# Tuning an antibody against a bacterial topoisomerase

The target is a topoisomerase from Oscillospiraceae, possibly a single domain of it.

Target sequence: MIDRRYNSGEQFVMYSKEEIEAARNTDMVRFLEQHEGFSFKSSDGWLICNEHDSLKINPDRYTWHWYSRNLFGKGAIDWLCKVNGYGFKDAVARLIMRGGEGI

The site spans helices, strands and a charged loop, and the binder is an antibody Fv.

Starting design: VH: QVQLVQSGAEVKKPGASVKVSCKASGYTFTDYLMHWVRQAPGQGLEWIGYISPKRGNAYYNQKFKNRVTMTRDTSTSTAYMELSRLRSEDTAVYYCARGGYAGGIYDGVLDIWGQGTTLTVSS VL: DIQMTQSPSSLSASVGDRVTITCKASQSVTSYGLSMLNWYQQKPGKAPKLLIYAASALESGVPSRFSGSGSGTDFTLTISPVQAEDFATYYCQQDLQPHITFGAGTKLELK

The two are predicted to dock like this:
Amino acid sequence: MIDRRYNSGEQFVMYSKEEIEAARNTDMVRFLEQHEGFSFKSSDGWLICNEHDSLKINPDRYTWHWYSRNLFGKGAIDWLCKVNGYGFKDAVARLIMRGGEGI
Amino acid sequence: QVQLVQSGAEVKKPGASVKVSCKASGYTFTDYLMHWVRQAPGQGLEWIGYISPKRGNAYYNQKFKNRVTMTRDTSTSTAYMELSRLRSEDTAVYYCARGGYAGGIYDGVLDIWGQGTTLTVSS
Amino acid sequence: DIQMTQSPSSLSASVGDRVTITCKASQSVTSYGLSMLNWYQQKPGKAPKLLIYAASALESGVPSRFSGSGSGTDFTLTISPVQAEDFATYYCQQDLQPHITFGAGTKLELK
Repeated sequence: MIDRRYNSGEQFVMYSKEEIEAARNTDMVRFLEQHEGFSFKSSDGWLICNEHDSLKINPDRYTWHWYSRNLFGKGAIDWLCKVNGYGFKDAVARLIMRGGEGI
Repeated sequence: QVQLVQSGAEVKKPGASVKVSCKASGYTFTDYLMHWVRQAPGQGLEWIGYISPKRGNAYYNQKFKNRVTMTRDTSTSTAYMELSRLRSEDTAVYYCARGGYAGGIYDGVLDIWGQGTTLTVSS
Repeated sequence: DIQMTQSPSSLSASVGDRVTITCKASQSVTSYGLSMLNWYQQKPGKAPKLLIYAASALESGVPSRFSGSGSGTDFTLTISPVQAEDFATYYCQQDLQPHITFGAGTKLELK
């Protein structure tokens, strides 16, 4: 759902600040379990992905690092963009449609 | 009303340990990360690490990993930082600082700071 | 680790001046429309005080003469007009990576 705000002199549809912040605050672990089908185990304060042992998540900050791919980020927007190739607007759309209802 | 109150100044000899306390009030202690930052005389700010008061997990700047321990007591809303095997280079003011809501995008934004605890290490 | 380089290391200004302080990151601290770059003010003998977060968002209670801008690796803090209480040291800080780093500071002095 995109219908409100226009920015920067070019006309395009924007999400509100509150919608973007809600998308950024998505529970990263639940997101990855549902979106990627991953499972995690705890080791020394990190979560390590069972399916990809070089993927580590800090469960207190939702920062993640996928060492074998040299990718890192914070939260689900970064994941959708860096790992799944989403554009920013599509990443926000994905999270506010599902995060609010499923998690 | 939100405030962080730290323990008083310390004077230590090389080789000793110090434990600094930081008592939080005015907010839900377990909802926010507690960071520790130090500043040597005439120098800039150096991040030491943080603790999650909810889980008790700490994450340290690699420079300090073998000498620093961060703990907390949720019943008193108090965070602690202990630095061992002190050297003269550890002489600094040590600050606790609250991050934004833990796990949120701004949890590394340090919006509330303690008054600082001066540590002097001299022989 | 992301290194933060501030310039100048010090500068002198008069009350009423416009001052610009720069902060350069060794790699981008911007991730998909959010810059993980914060600014702090510190007066002698006092704890640092948050001024600006997310490159340009003004913290509550901070005067509007402070503004921040930039993205990627290059950021600026602007003070206009400088007031007597603004003579202090200013630090930038990134928190994109788990290891938080600060710039070395920029000292703003009365001319």

Numbering runs sequentially along each chain. Binder residues are marked heavy or light, and all others belong to the target. Every structure and outcome here is a model's prediction rather than an experimental finding.

## Around the target's D60–R61 loop

How does light Q97W affect recognition of the target? Predicted recognition looks essentially the same. The glutamine only grazes target F72, whereas tryptophan lies against T63, W64, H65 and F72, and light D95 gains a backbone hydrogen bond to R61. The extra contact brings no evident benefit, so the starting design remains the current lead.

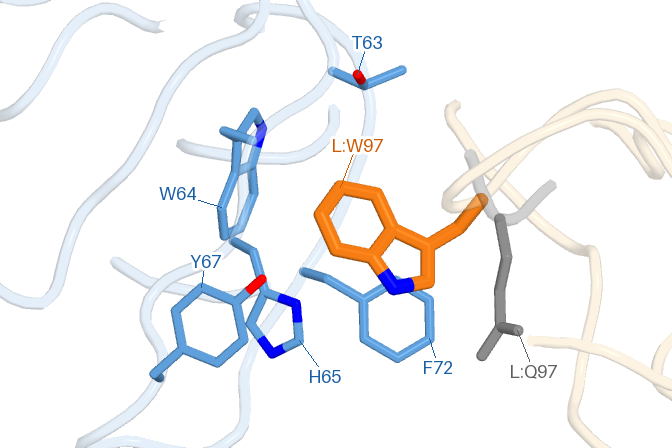
Light Q97W near target T63, W64, H65, Y67 and F72, with the old side chain gray, the new one orange and target residues blue. Here and below, any dashes link polar atoms that lie close in one sampled model; the description keeps to bonds found in a majority of the models.

Is binding preserved in the heavy L33V variant? No, predicted binding is reduced. The leucine rests against target R61, and with valine the complex cannot be placed reliably. The shorter side chain may fail to reach the arginine.

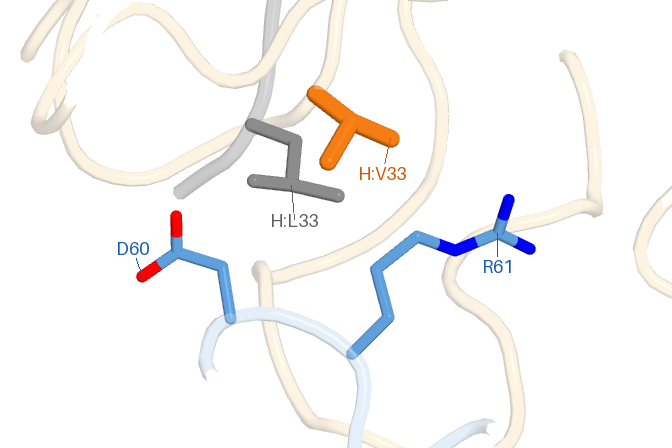
Heavy L33V with target D60 and R61.

Does heavy R55L make the binder stickier? No, it is predicted to be less sticky. The arginine touches target P59 and forms a salt bridge with D60. The variant's binding geometry is uncertain, but leucine carries no charge, so losing that pairing is a likely cause.

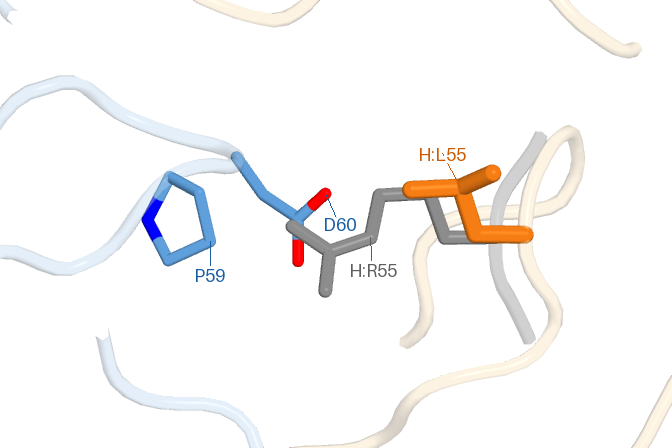
Heavy R55L, overlaid on the earlier design's pose, with target P59 and D60.

## Along CDR-H3

What does heavy G104D do to recognition? Recognition is predicted to suffer. The glycine's backbone hydrogen-bonds to target K74, while the variant has no dependable pose. Aspartate may crowd the loop or disfavor a backbone shape that glycine adopts easily.

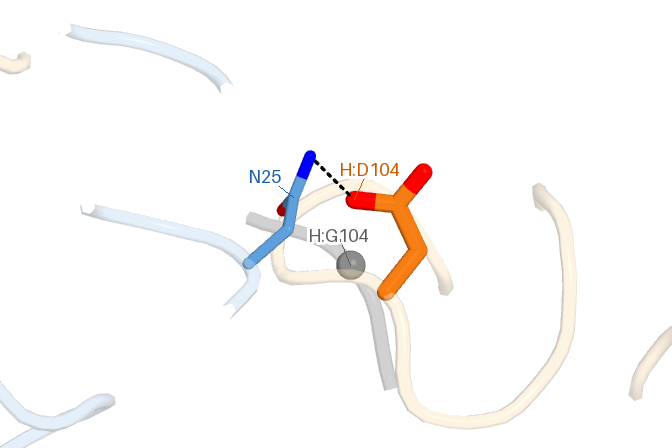
Heavy G104D with target N25.

Is binding preserved with heavy I105G? No, computed binding falls. The isoleucine leans on target K74 and makes a backbone hydrogen bond to N25. No clear arrangement emerges with glycine, which removes the side chain and probably loosens the loop.

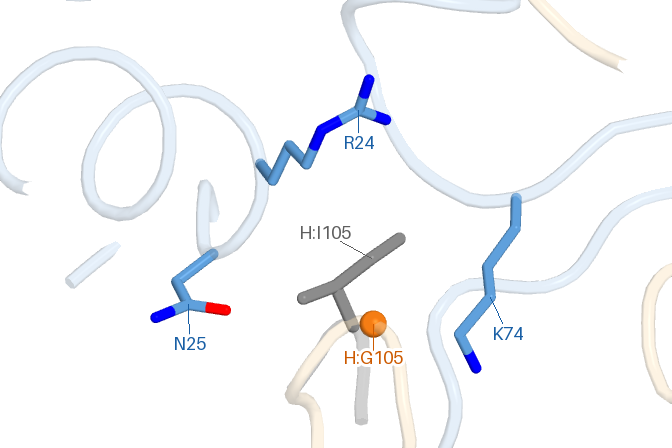
Heavy I105G with target R24, N25 and K74.

Does heavy I105W make the binder stickier? No, the model finds it less sticky. It cannot place the complex with confidence, so the fate of the N25 and K74 contacts is unknown. Since glycine and tryptophan both fare worse, the position seems to suit a medium-sized side chain.

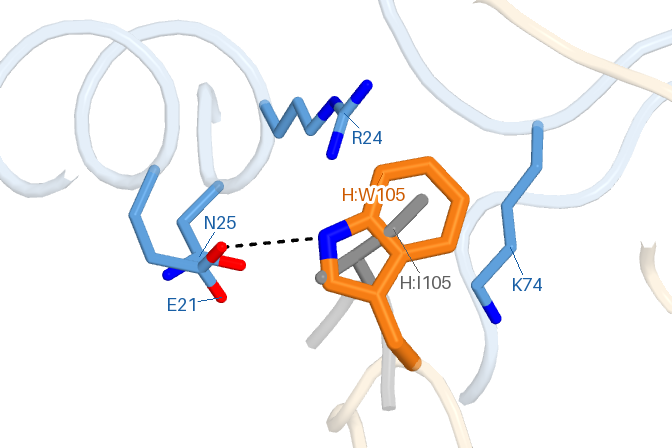
Heavy I105W with target E21, R24, N25 and K74.

How does recognition respond to heavy Y106L? Predicted recognition suffers. The tyrosine only brushes target E21, and the variant yields no trustworthy pose, so the contacts do not explain the loss.

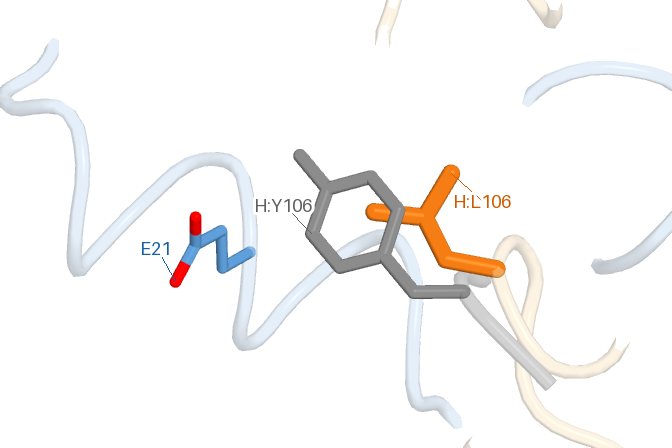
Heavy Y106L, overlaid on the earlier design's pose, with target E21.

## Across the light-chain loops

Does binding hold up in the light Y32D variant? No, it is expected to weaken. The tyrosine lies across target D78, C81 and K82 and makes a backbone hydrogen bond to R24. The variant's placement is unresolved, but aspartate probably sacrifices that broad contact and may be repelled by D78. The starting design is still the current lead.

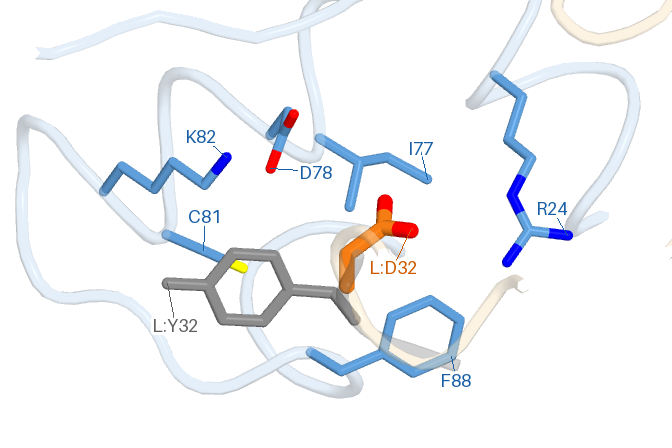
Light Y32D with target R24, I77, D78, C81, K82 and F88.

Does light P98D make the binder stickier? Yes, it is predicted to be far stickier. Proline hardly reaches target R61, whereas aspartate forms a salt bridge with it, hydrogen-bonds to N58 and T63, and sits against T63. A carboxylate appears well matched to this cluster of hydrogen-bond donors beside a positive charge. This variant becomes the current lead.

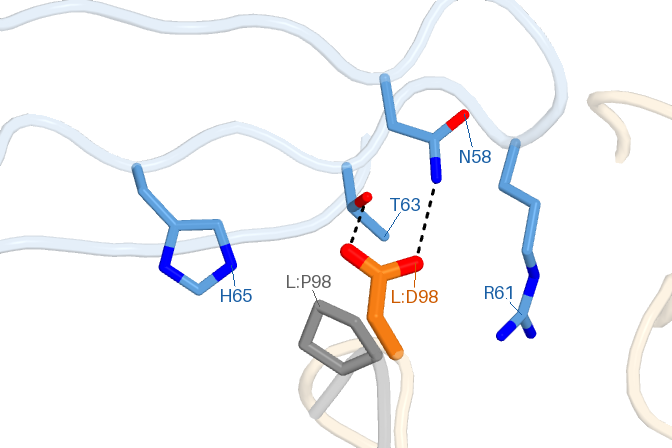
Light P98D with target N58, R61, T63 and H65.

What is the effect of adding light A57D? Predicted recognition improves. The alanine has no consistent target contact, while aspartate forms a salt bridge with target K17. The gain plausibly comes from drawing CDR-L2 into the interface through this charge pair. The mutation joins light P98D in the current lead.

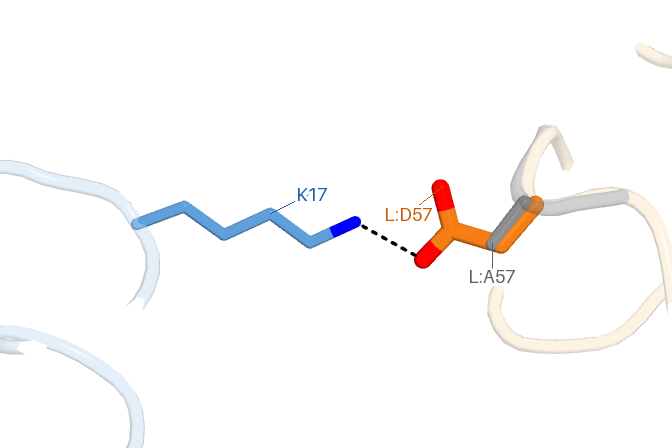
Light A57D with target K17.

## CDR-H3 beside target D60 and E21

Is binding preserved in the heavy A102Y variant? No, modelled binding is reduced. Both side chains merely skim target D60. Elsewhere, light M36 gains contact with K74, and light D95 and light Q97 gain backbone hydrogen bonds to R61, but light D95 and light D98 lose their salt bridges to it. The bulky ring may disturb the arrangement around R61 while adding little itself.

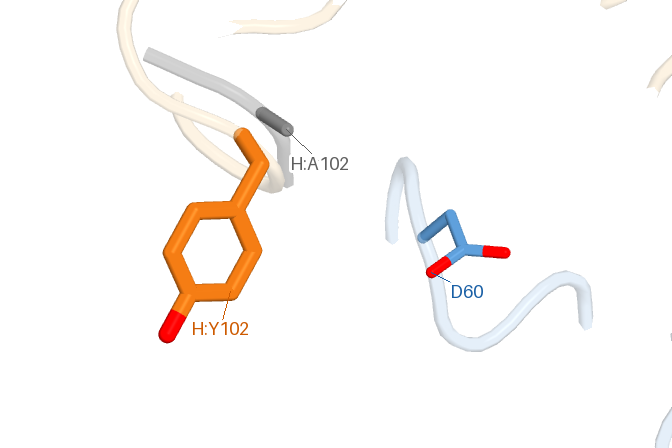
Heavy A102Y with target D60.

Is the binder stickier with heavy Y106W? No, it is computed to be less sticky. In the current lead, the tyrosine both touches target E21 and hydrogen-bonds to it. Tryptophan keeps the contact but loses the bond. Leucine also fares worse here, which suggests that the hydroxyl matters.

Other shifts may contribute. Heavy N57 loses a hydrogen bond to D60, light D95 its salt bridge to R61, and light L96 its contact with F72. Meanwhile, light M36 meets K74, and light D95 and light Q97 gain backbone hydrogen bonds to R61. The current lead stays as it is.

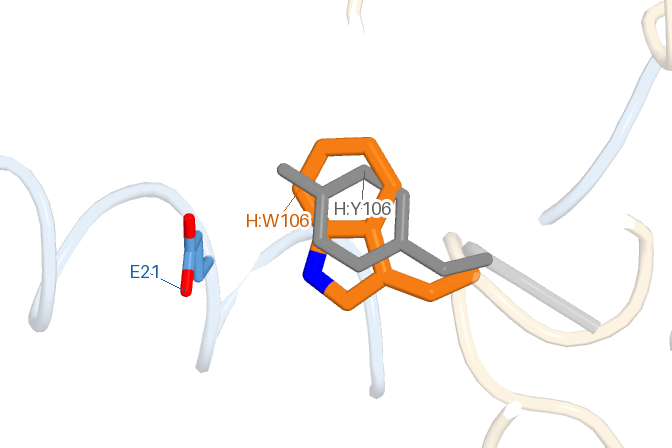
Heavy Y106W with target E21.

## The light chain beside target F72 and K74

How does light M36Y affect recognition? Recognition is predicted to improve. Methionine makes no steady contact, whereas tyrosine settles against target K74, its rigid ring perhaps offering the lysine a better surface. Light D98 gains a hydrogen bond to H65, and light D95 and light Q97 gain backbone hydrogen bonds to R61.

In exchange, heavy N57 loses its hydrogen bond to D60, light D95 its salt bridge to R61, and light Q97 its contact with F72. The mutation is carried into the current lead.

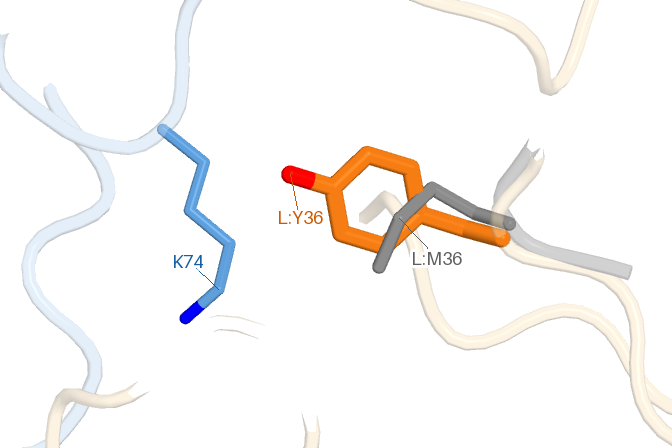
Light M36Y with target K74.

Is binding preserved with light Y36F? No, predicted binding drops. Phenylalanine still rests on target K74, but light D98 loses its hydrogen bond to H65. Heavy I105 gains contact with N25 and light S31 a backbone hydrogen bond to R24, apparently without compensating. The tyrosine stays, and its hydroxyl may help indirectly, since it shows no target partner of its own.

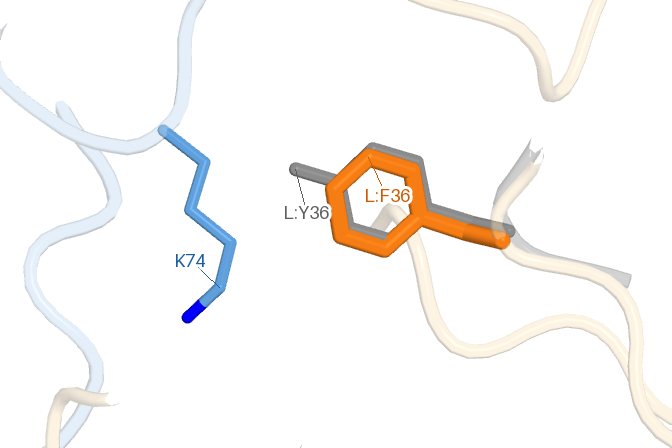
Light Y36F with target K74.

Does light Q97L make the binder stickier? No, it is predicted to be about equally sticky. Leucine keeps the backbone hydrogen bond to target R61 and adds contact with T63, F72 and G73. Heavy N57 regains its hydrogen bond to D60, while light L96 loses contact with F72. As with tryptophan, more nonpolar surface here seems to add little, and glutamine is retained.

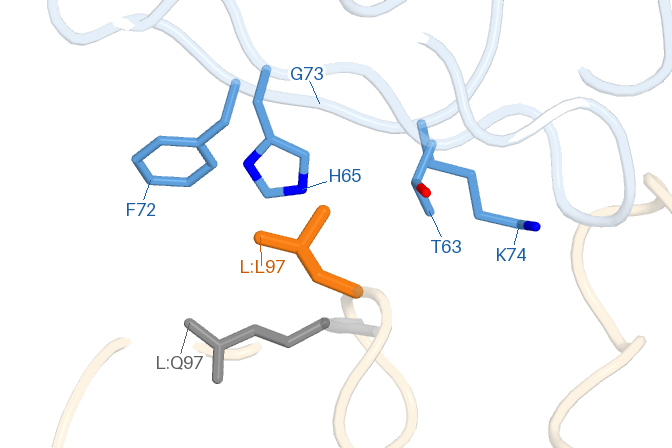
Light Q97L with target T63, H65, F72, G73 and K74.

## The interface as a whole

The best design combines light P98D, light A57D and light M36Y, and is predicted to bind far better than the start.

Final design: VH: QVQLVQSGAEVKKPGASVKVSCKASGYTFTDYLMHWVRQAPGQGLEWIGYISPKRGNAYYNQKFKNRVTMTRDTSTSTAYMELSRLRSEDTAVYYCARGGYAGGIYDGVLDIWGQGTTLTVSS VL: DIQMTQSPSSLSASVGDRVTITCKASQSVTSYGLSYLNWYQQKPGKAPKLLIYAASDLESGVPSRFSGSGSGTDFTLTISPVQAEDFATYYCQQDLQDHITFGAGTKLELK

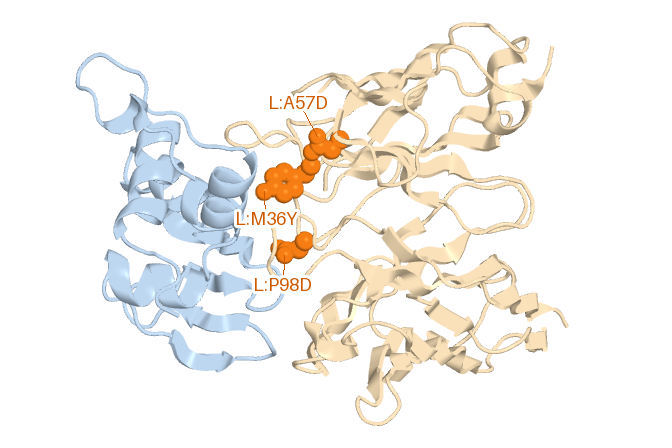
The final complex, with the target pale blue, the binder pale orange and side chains that differ from the start as orange spheres.

The predictions favor complementary charges and hydrogen bonds around the target's D60–R61 loop. Heavy R55 pairs with D60, heavy D107 pairs with R61 and K74, and heavy L33 supports R61. Aspartate at light 98 brings the largest predicted gain. In the final model it hydrogen-bonds to N58, T63 and H65, although its salt bridge to R61 is no longer seen.

Beyond that loop, they favor aspartate at light 57 facing K17, and tyrosines at light 32 against the D78–K82 helix, light 36 against K74 and heavy 106 beside E21. CDR-H3 fares best with glycine at heavy 104 and isoleucine at heavy 105, while light 97 tolerates nonpolar replacements without benefit.

The predictions argue against adding bulk at heavy 102, shortening heavy L33, removing the charge of heavy R55, or replacing those tyrosines, even with the other aromatic rings tried.